Mutating an antibody Fv against a heavy-metal-associated domain

The target is a heavy-metal-associated domain-containing protein from Actinomycetes, possibly just one domain of it.

Target sequence: MTEQQHSDPPAVEQAEETGQVQTTKVVVSGMTCGHCTSAVTEELKEVPSVLEVRIDNLVAGGDTDVFVDSDGPLDLEAARAAVEEAGYTATI

Starting Fv, with VH and VL each numbered sequentially: VH: QVQLVQSGAEVKKPGASVKVSCKAFGYTFTDHGIHWVRQAPGQGLEWVGWIFPGLGTTRYAQKFQGRVTMTRDTSISTAYMELSRLRSDDTAVYYCARLHRGTPFSFDSWGQGTMVTVSS VL: DIQMTQSPSSVSASVGDRVTIACQASQYISSYLNWYQQRPGKAPQLLIYAASNLQSGVPSRFSGSGSGTDFTLTINSLQPEDFATYYCQQLYKLPLTFGGGTKLEIK

The two are predicted to dock like this:
């Protein structure tokens, strides 16, 4: 039975909130074309911890859902700044 | 106790490649990114890139894009950095580090460093 | 890329002195700044994270302050073991970048 403690849920990992992939929806206003989505994607990928950025459905001139996968919690301040650097406005 | 243990020193000729390993202990390897940082003799610290071992996702500093490859073997909790087409200005100590925002889970998040010397 | 400028590049001080090291980012980085100590021949070690939070096990004579672009590491009552090089590092935007370092010499 001593070898089975490796399979038990370790309380230490469950008490911590880091190191898991999280997906955050960032609503981005004002994008109109594929060049706009590429600019936002490239800026968001420079935020440390960002693994992947997905935009499935561009809403031209309106609010577009941007999904960001990150190593742990997404830094919302940095993500907003990245969207603003690309020329758009984020609502998180 | 988080611990990162790196492979030993390497001496290489210009044009060769080097692969440095970084074995992780004391935490769930796939849950945290591993960063690589180098330091030329007598110089400051330079970020090379990072890998997220859980997914294998990598990001490299533009300076190293096309010459560096970061990989991992999750079965042995080991990250690797391979640098190709070596030149004399690649001579440096190469560190792996687990850098975590906010509250770190262990006190020690840097490997001991691997000296890579590139000379004719 | 965010450039990190440290000053001074070196400082000589006596045991018991108060030493202040400055770090300036070329653009806004919020409080996403770490301070490291590196002793000769050793890997860097984290002292301060998120500008002002003391890493576990680091003596309370170390403190950090600042946000935005201007940051300071302060060592109160300098001890002989504080002989080292100190680096700031931003964790706001890739590529991660470090200051040029401040070598602290004890006289």

The target site is largely acidic. Helices supply E43, E46 and E77, strands supply V21, L51 and D71, and loops add P48, S49 and D75. Every structure and effect described here comes from computer prediction, not from measurement. Each candidate is made from, and compared with, the parent: the best design so far.

1. Problem: What verdict would you give VH R101->M for binding the target? Solution: Neutral; predicted binding is flat, and the parent stays. In CDR-H3, the arginine has no stable partner, whereas methionine rests against target S49 and D71. The pose shifts and VH R59 gains a hydrogen bond to the target K45 backbone, yet these additions bring no clear advantage.

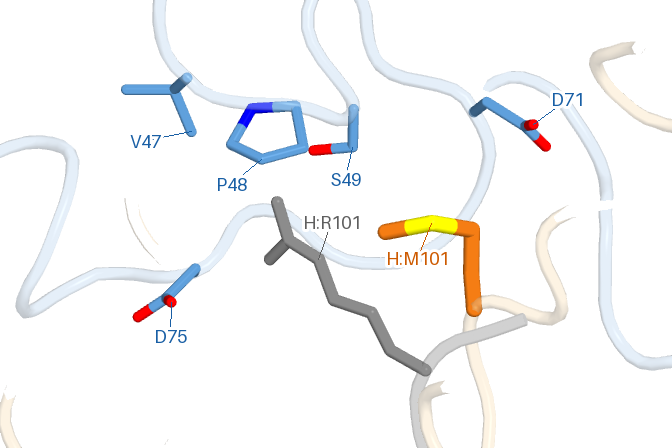
VH R101->M is shown with the old side chain gray, the new one orange and target residues, including S49 and D71, blue. Only one of the repeated predictions is pictured each time, with dashes for its possible hydrogen bonds; the discussion ignores those that don't recur across predictions.

2. Problem: True or false: with VH R59->E, the Fv no longer binds as well as the parent. Solution: True; it is predicted to bind less well. This CDR-H2 arginine hydrogen-bonds to the backbone of target V50 and L51. The candidate has no reliable pose, but glutamate cannot donate such bonds and is probably repelled by the acidic surface.

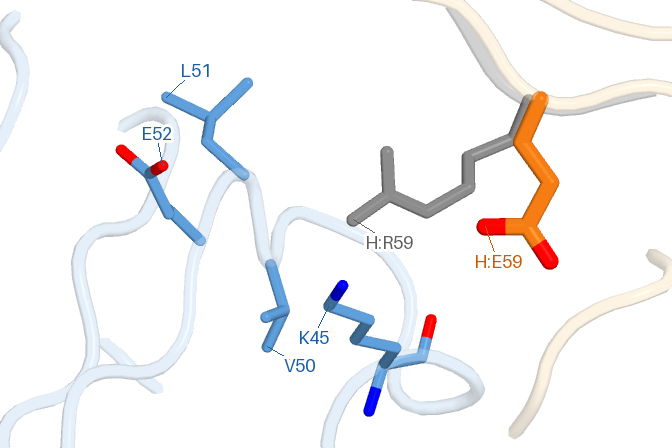
VH R59->E is overlaid on the parent's pose beside target K45, V50, L51 and E52.

3. Problem: Can you tell whether VL L94->E damages the interface? Solution: Yes, predicted binding suffers. This CDR-L3 leucine lies against target E46 and P48, and its backbone hydrogen-bonds to that of E46. The candidate cannot be placed with confidence; a negative charge beside E46 is a plausible cause.

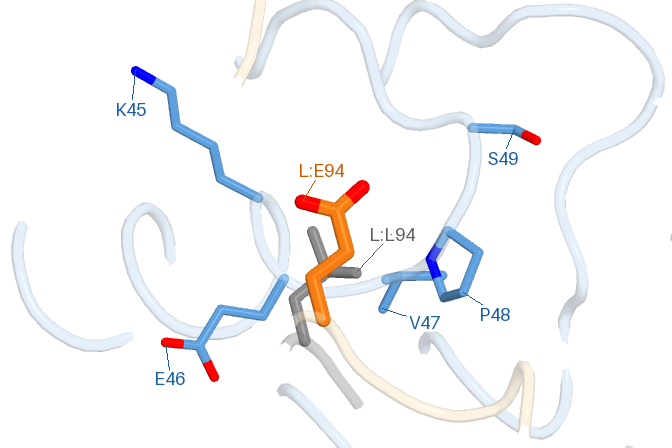
VL L94->E is shown with target K45 through S49.

4. Problem: How would you judge VH F52->H? Solution: Unfavourable; computed binding goes down. The CDR-H2 phenylalanine covers target V21, L51 and D71, while the pose with histidine is uncertain. A smaller, more polar ring probably suits the hydrophobic V21 and L51 less well.

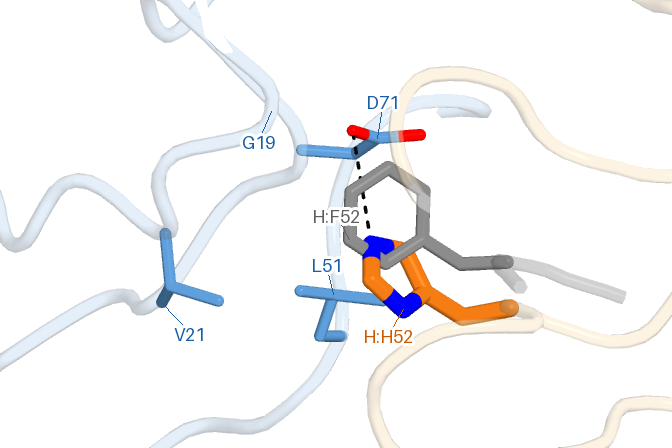
VH F52->H is shown with target V21, L51 and D71.

5. Problem: True or false: VL Y32->H weakens binding relative to the parent. Solution: False; predicted binding is far better, and this candidate becomes the parent. Both CDR-L1 rings touch target D75 and hydrogen-bond to it. Elsewhere, VH R59 gains a bond to the target K45 backbone. Histidine may fit this acidic spot better, but the unchanged local contacts do not explain so large a gain.

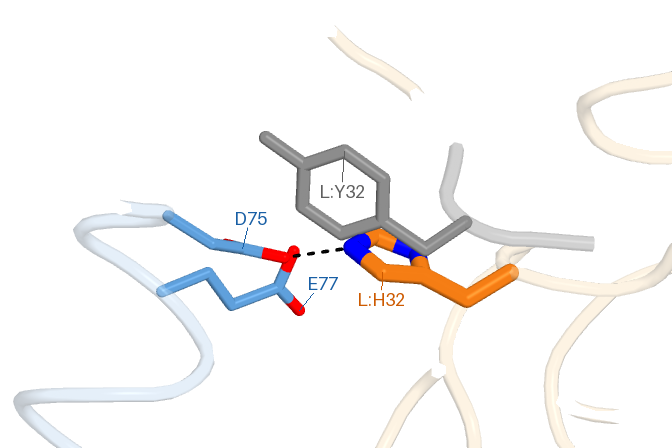
VL Y32->H is shown with target D75 and E77.

6. Problem: Does VH F105->S damage the interface? Solution: No, binding is expected to hold, and the parent stays. The CDR-H3 phenylalanine touches target S49, while serine has no lasting contact. New contacts from VH R101 to target G72 and from VL L91 to target P48 may compensate.

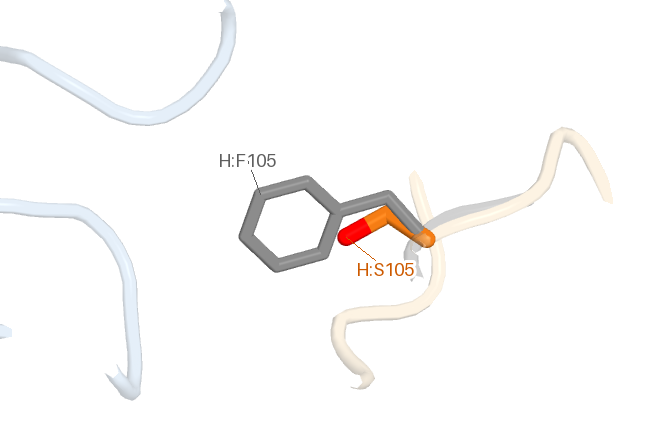
VH F105->S is shown with the parent overlaid on the new pose and no target residue near enough to draw.

7. Problem: What is your verdict on VH T30->S? Solution: Neutral; modelled binding is level, so threonine stays. Neither side chain engages the target consistently from this CDR-H1 position, so the lost methyl group probably has little to do there.

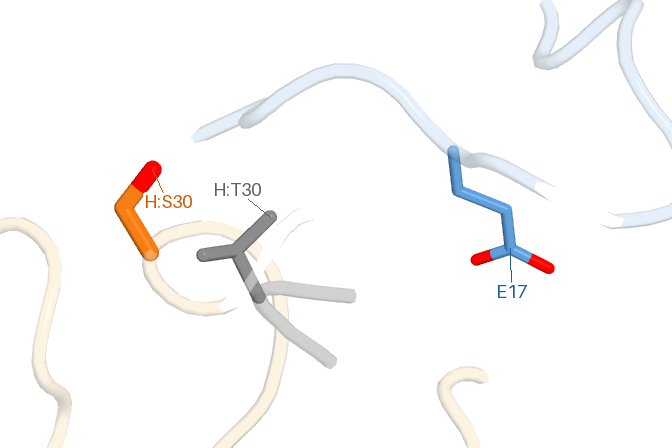
VH T30->S is shown with target E17.

8. Problem: True or false: with VH T30->G, binding falls below the parent's. Solution: False; the candidate is predicted to bind about as well, and the parent is kept. The pose moves, but glycine, like threonine, makes no stable target contact. The whole side chain appears dispensable for binding.

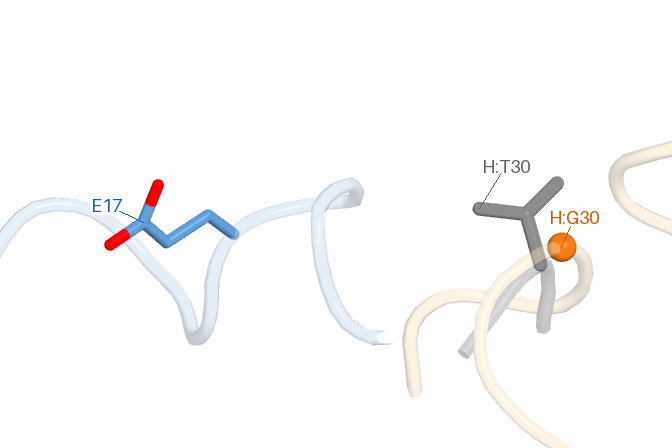
VH T30->G is shown with target E17.

9. Problem: Would you say VH R59->T harms the interface? Solution: Yes, predicted binding suffers badly. In this parent, arginine hydrogen-bonds to the backbone of target K45, V50 and L51 and leans on K45. Threonine yields no dependable pose and is probably too short to make those bonds. Since a neutral replacement also fails, charge repulsion is unlikely to be the whole story at this position.

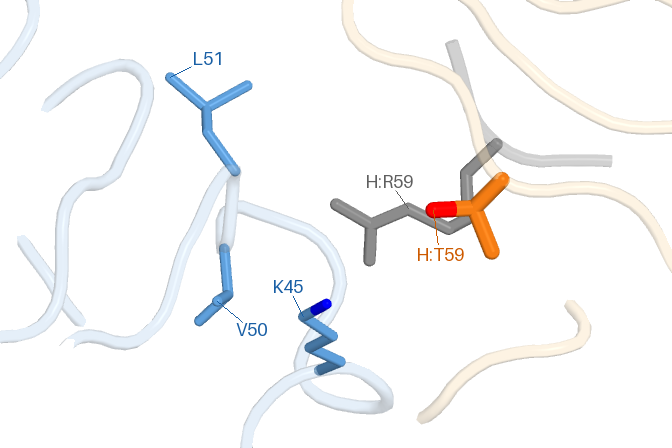
VH R59->T is shown with target K45, V50 and L51.

10. Problem: How would you rate VH F105->A for binding? Solution: Neutral; computed binding is flat, and the mutation is not kept. Alanine gives up the ring's contact with target S49, the pose shifts, and VH G33 loses its backbone hydrogen bond to target D71. The contacts do not show why these losses are tolerated, but the result agrees with that for serine.

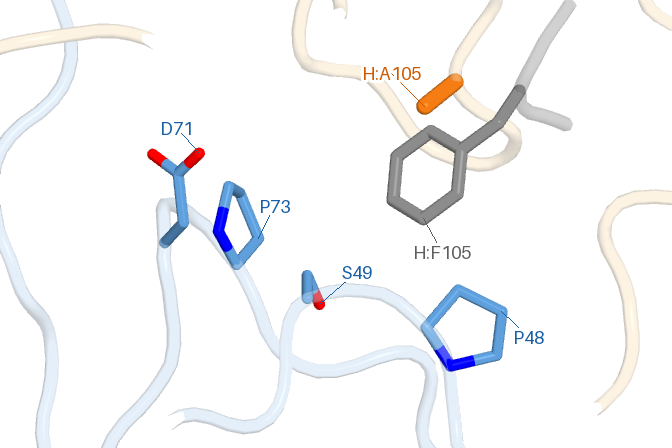
VH F105->A is shown with target P48, S49, D71 and P73.

11. Problem: True or false: VL K93->H leaves the Fv binding less well than the parent. Solution: True; predicted binding is weaker. This CDR-L3 lysine forms salt bridges with target E43 and E46. Histidine still touches E46 but makes neither bridge, probably because it is shorter and mostly uncharged at neutral pH.

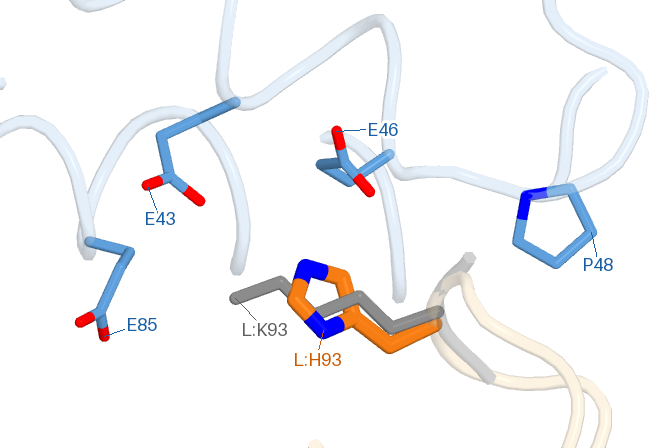
VL K93->H is shown with target E43, E46, P48 and E85.

12. Problem: Can you tell whether VH T30->V hurts the interface? Solution: No, modelled binding holds, and the parent stays. Valine picks up a contact with target E17 that threonine lacks. A small nonpolar group against a glutamate at the rim of the site presumably adds little.

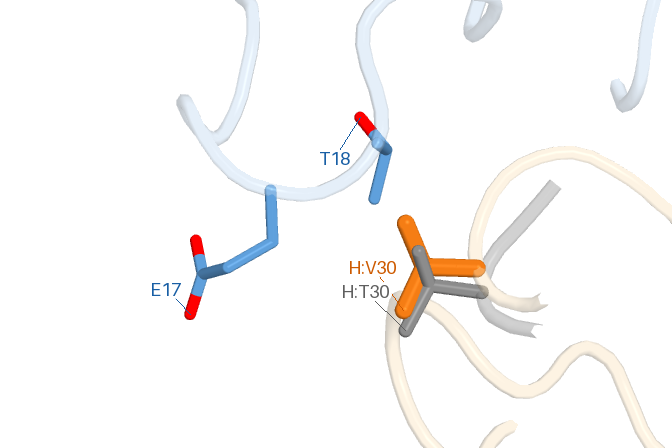
VH T30->V is shown with target E17 and T18.

13. Problem: What verdict would you give VL L91->I? Solution: Favourable; predicted binding goes up, and this candidate becomes the parent. Leucine and isoleucine both only graze target P48 from CDR-L3, so direct contacts do not explain the gain. The pose shifts, and branching nearer the backbone may change how the loop sits.

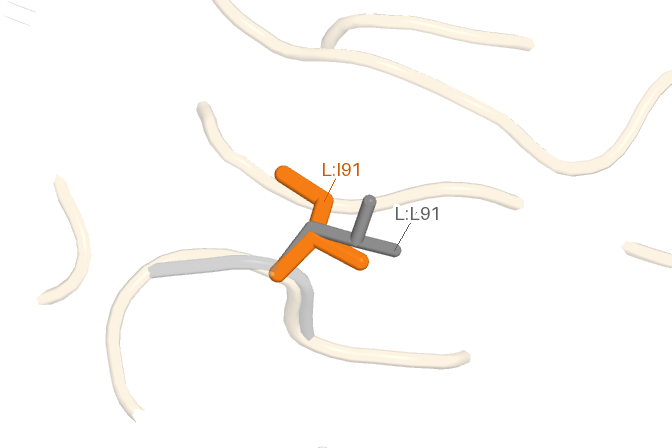
VL L91->I is shown with the parent overlaid on the new pose and no target residue near enough to draw.

14. Problem: True or false: in this new parent, VH R59->E reduces binding. Solution: True; the candidate is predicted to bind far less well. Here arginine rests on target K45 and hydrogen-bonds only to the V50 backbone, yet glutamate again leaves the pose unresolved. Arginine's reach, charge and donor groups seem to matter even when it makes fewer bonds.

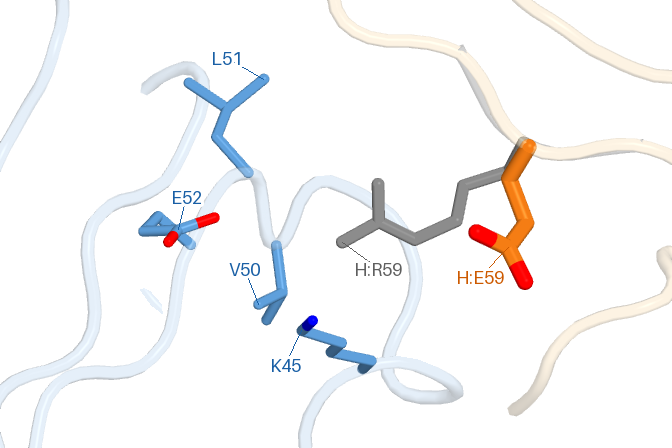
VH R59->E is laid onto the parent's pose near target K45, V50, L51 and E52.

15. Problem: Does VL Y92->F damage the interface? Solution: No, predicted binding benefits greatly, and this candidate becomes the parent. The CDR-L3 tyrosine touches only target A78, whereas phenylalanine lies across E77, A78 and A81. Removing the hydroxyl probably lets the ring settle onto the small, nonpolar alanines of this helix. The gain comes even though VH R101 loses its packing against target D71.

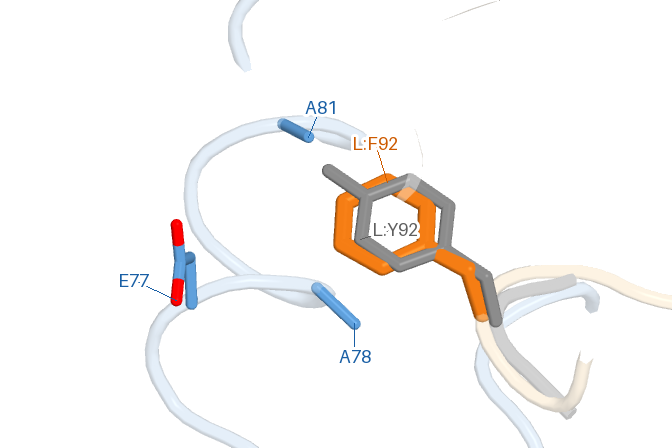
VL Y92->F is shown with target E77, A78 and A81.

16. Problem: How would you judge VL L94->K? Solution: Unfavourable; computed binding drops sharply. Lysine keeps leucine's contacts with target E46 and P48, including the backbone bond, and adds a hydrogen bond to the target K45 backbone. However, the pose shifts, VH R59 loses its bond to target V50, and VL K93 loses its salt bridge to target E46. With glutamate also unfavourable, this position appears to suit a nonpolar side chain better than either charge.

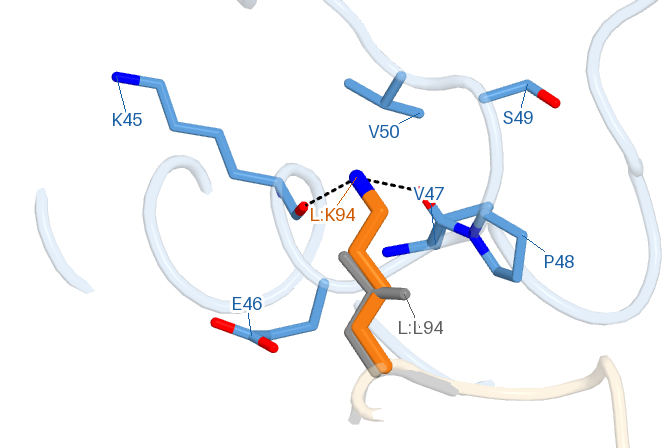
VL L94->K is shown with target K45 through V50.

The best design overall carries VL Y32->H, L91->I and Y92->F. It is predicted to bind far better than the starting Fv, and its interface is modelled with confidence.

Final sequence: VH: QVQLVQSGAEVKKPGASVKVSCKAFGYTFTDHGIHWVRQAPGQGLEWVGWIFPGLGTTRYAQKFQGRVTMTRDTSISTAYMELSRLRSDDTAVYYCARLHRGTPFSFDSWGQGTMVTVSS VL: DIQMTQSPSSVSASVGDRVTIACQASQYISSHLNWYQQRPGKAPQLLIYAASNLQSGVPSRFSGSGSGTDFTLTINSLQPEDFATYYCQQIFKLPLTFGGGTKLEIK

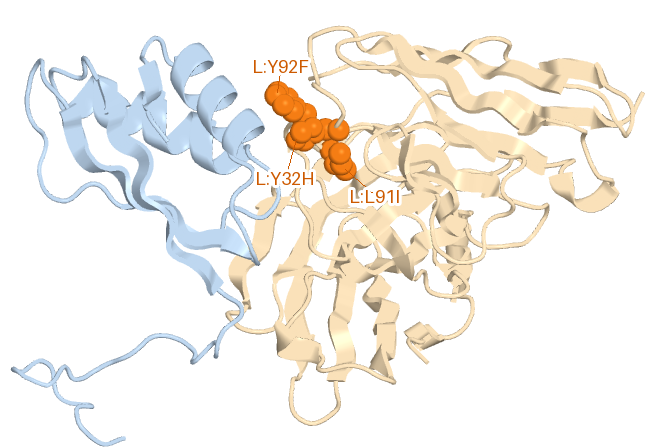
The whole final complex is shown with the target pale blue, the binder pale orange and the side chains that differ from the start as orange spheres.

What does this target want from a binder? The predictions favour long, positive side chains at two particular places: VH R59, which bonds to the backbone of target K45, V50 and L51, and VL K93, which pairs with target E43 and E46. They favour nonpolar side chains at VH F52 over target V21 and L51, at VL L94 against target P48, and at VL F92 along target A78 and A81. They also prefer histidine to tyrosine at VL 32, beside target D75, and isoleucine to leucine at VL 91, though for less clear reasons.

VH 30, 101 and 105 tolerate the replacements tried, without predicted gain. The mutations to avoid are those that remove VH R59 or VL K93, make VH 52 more polar, or put either charge at VL 94. Even on this acidic site, the predictions favour positive charge only where it fits without disturbing neighbouring bonds.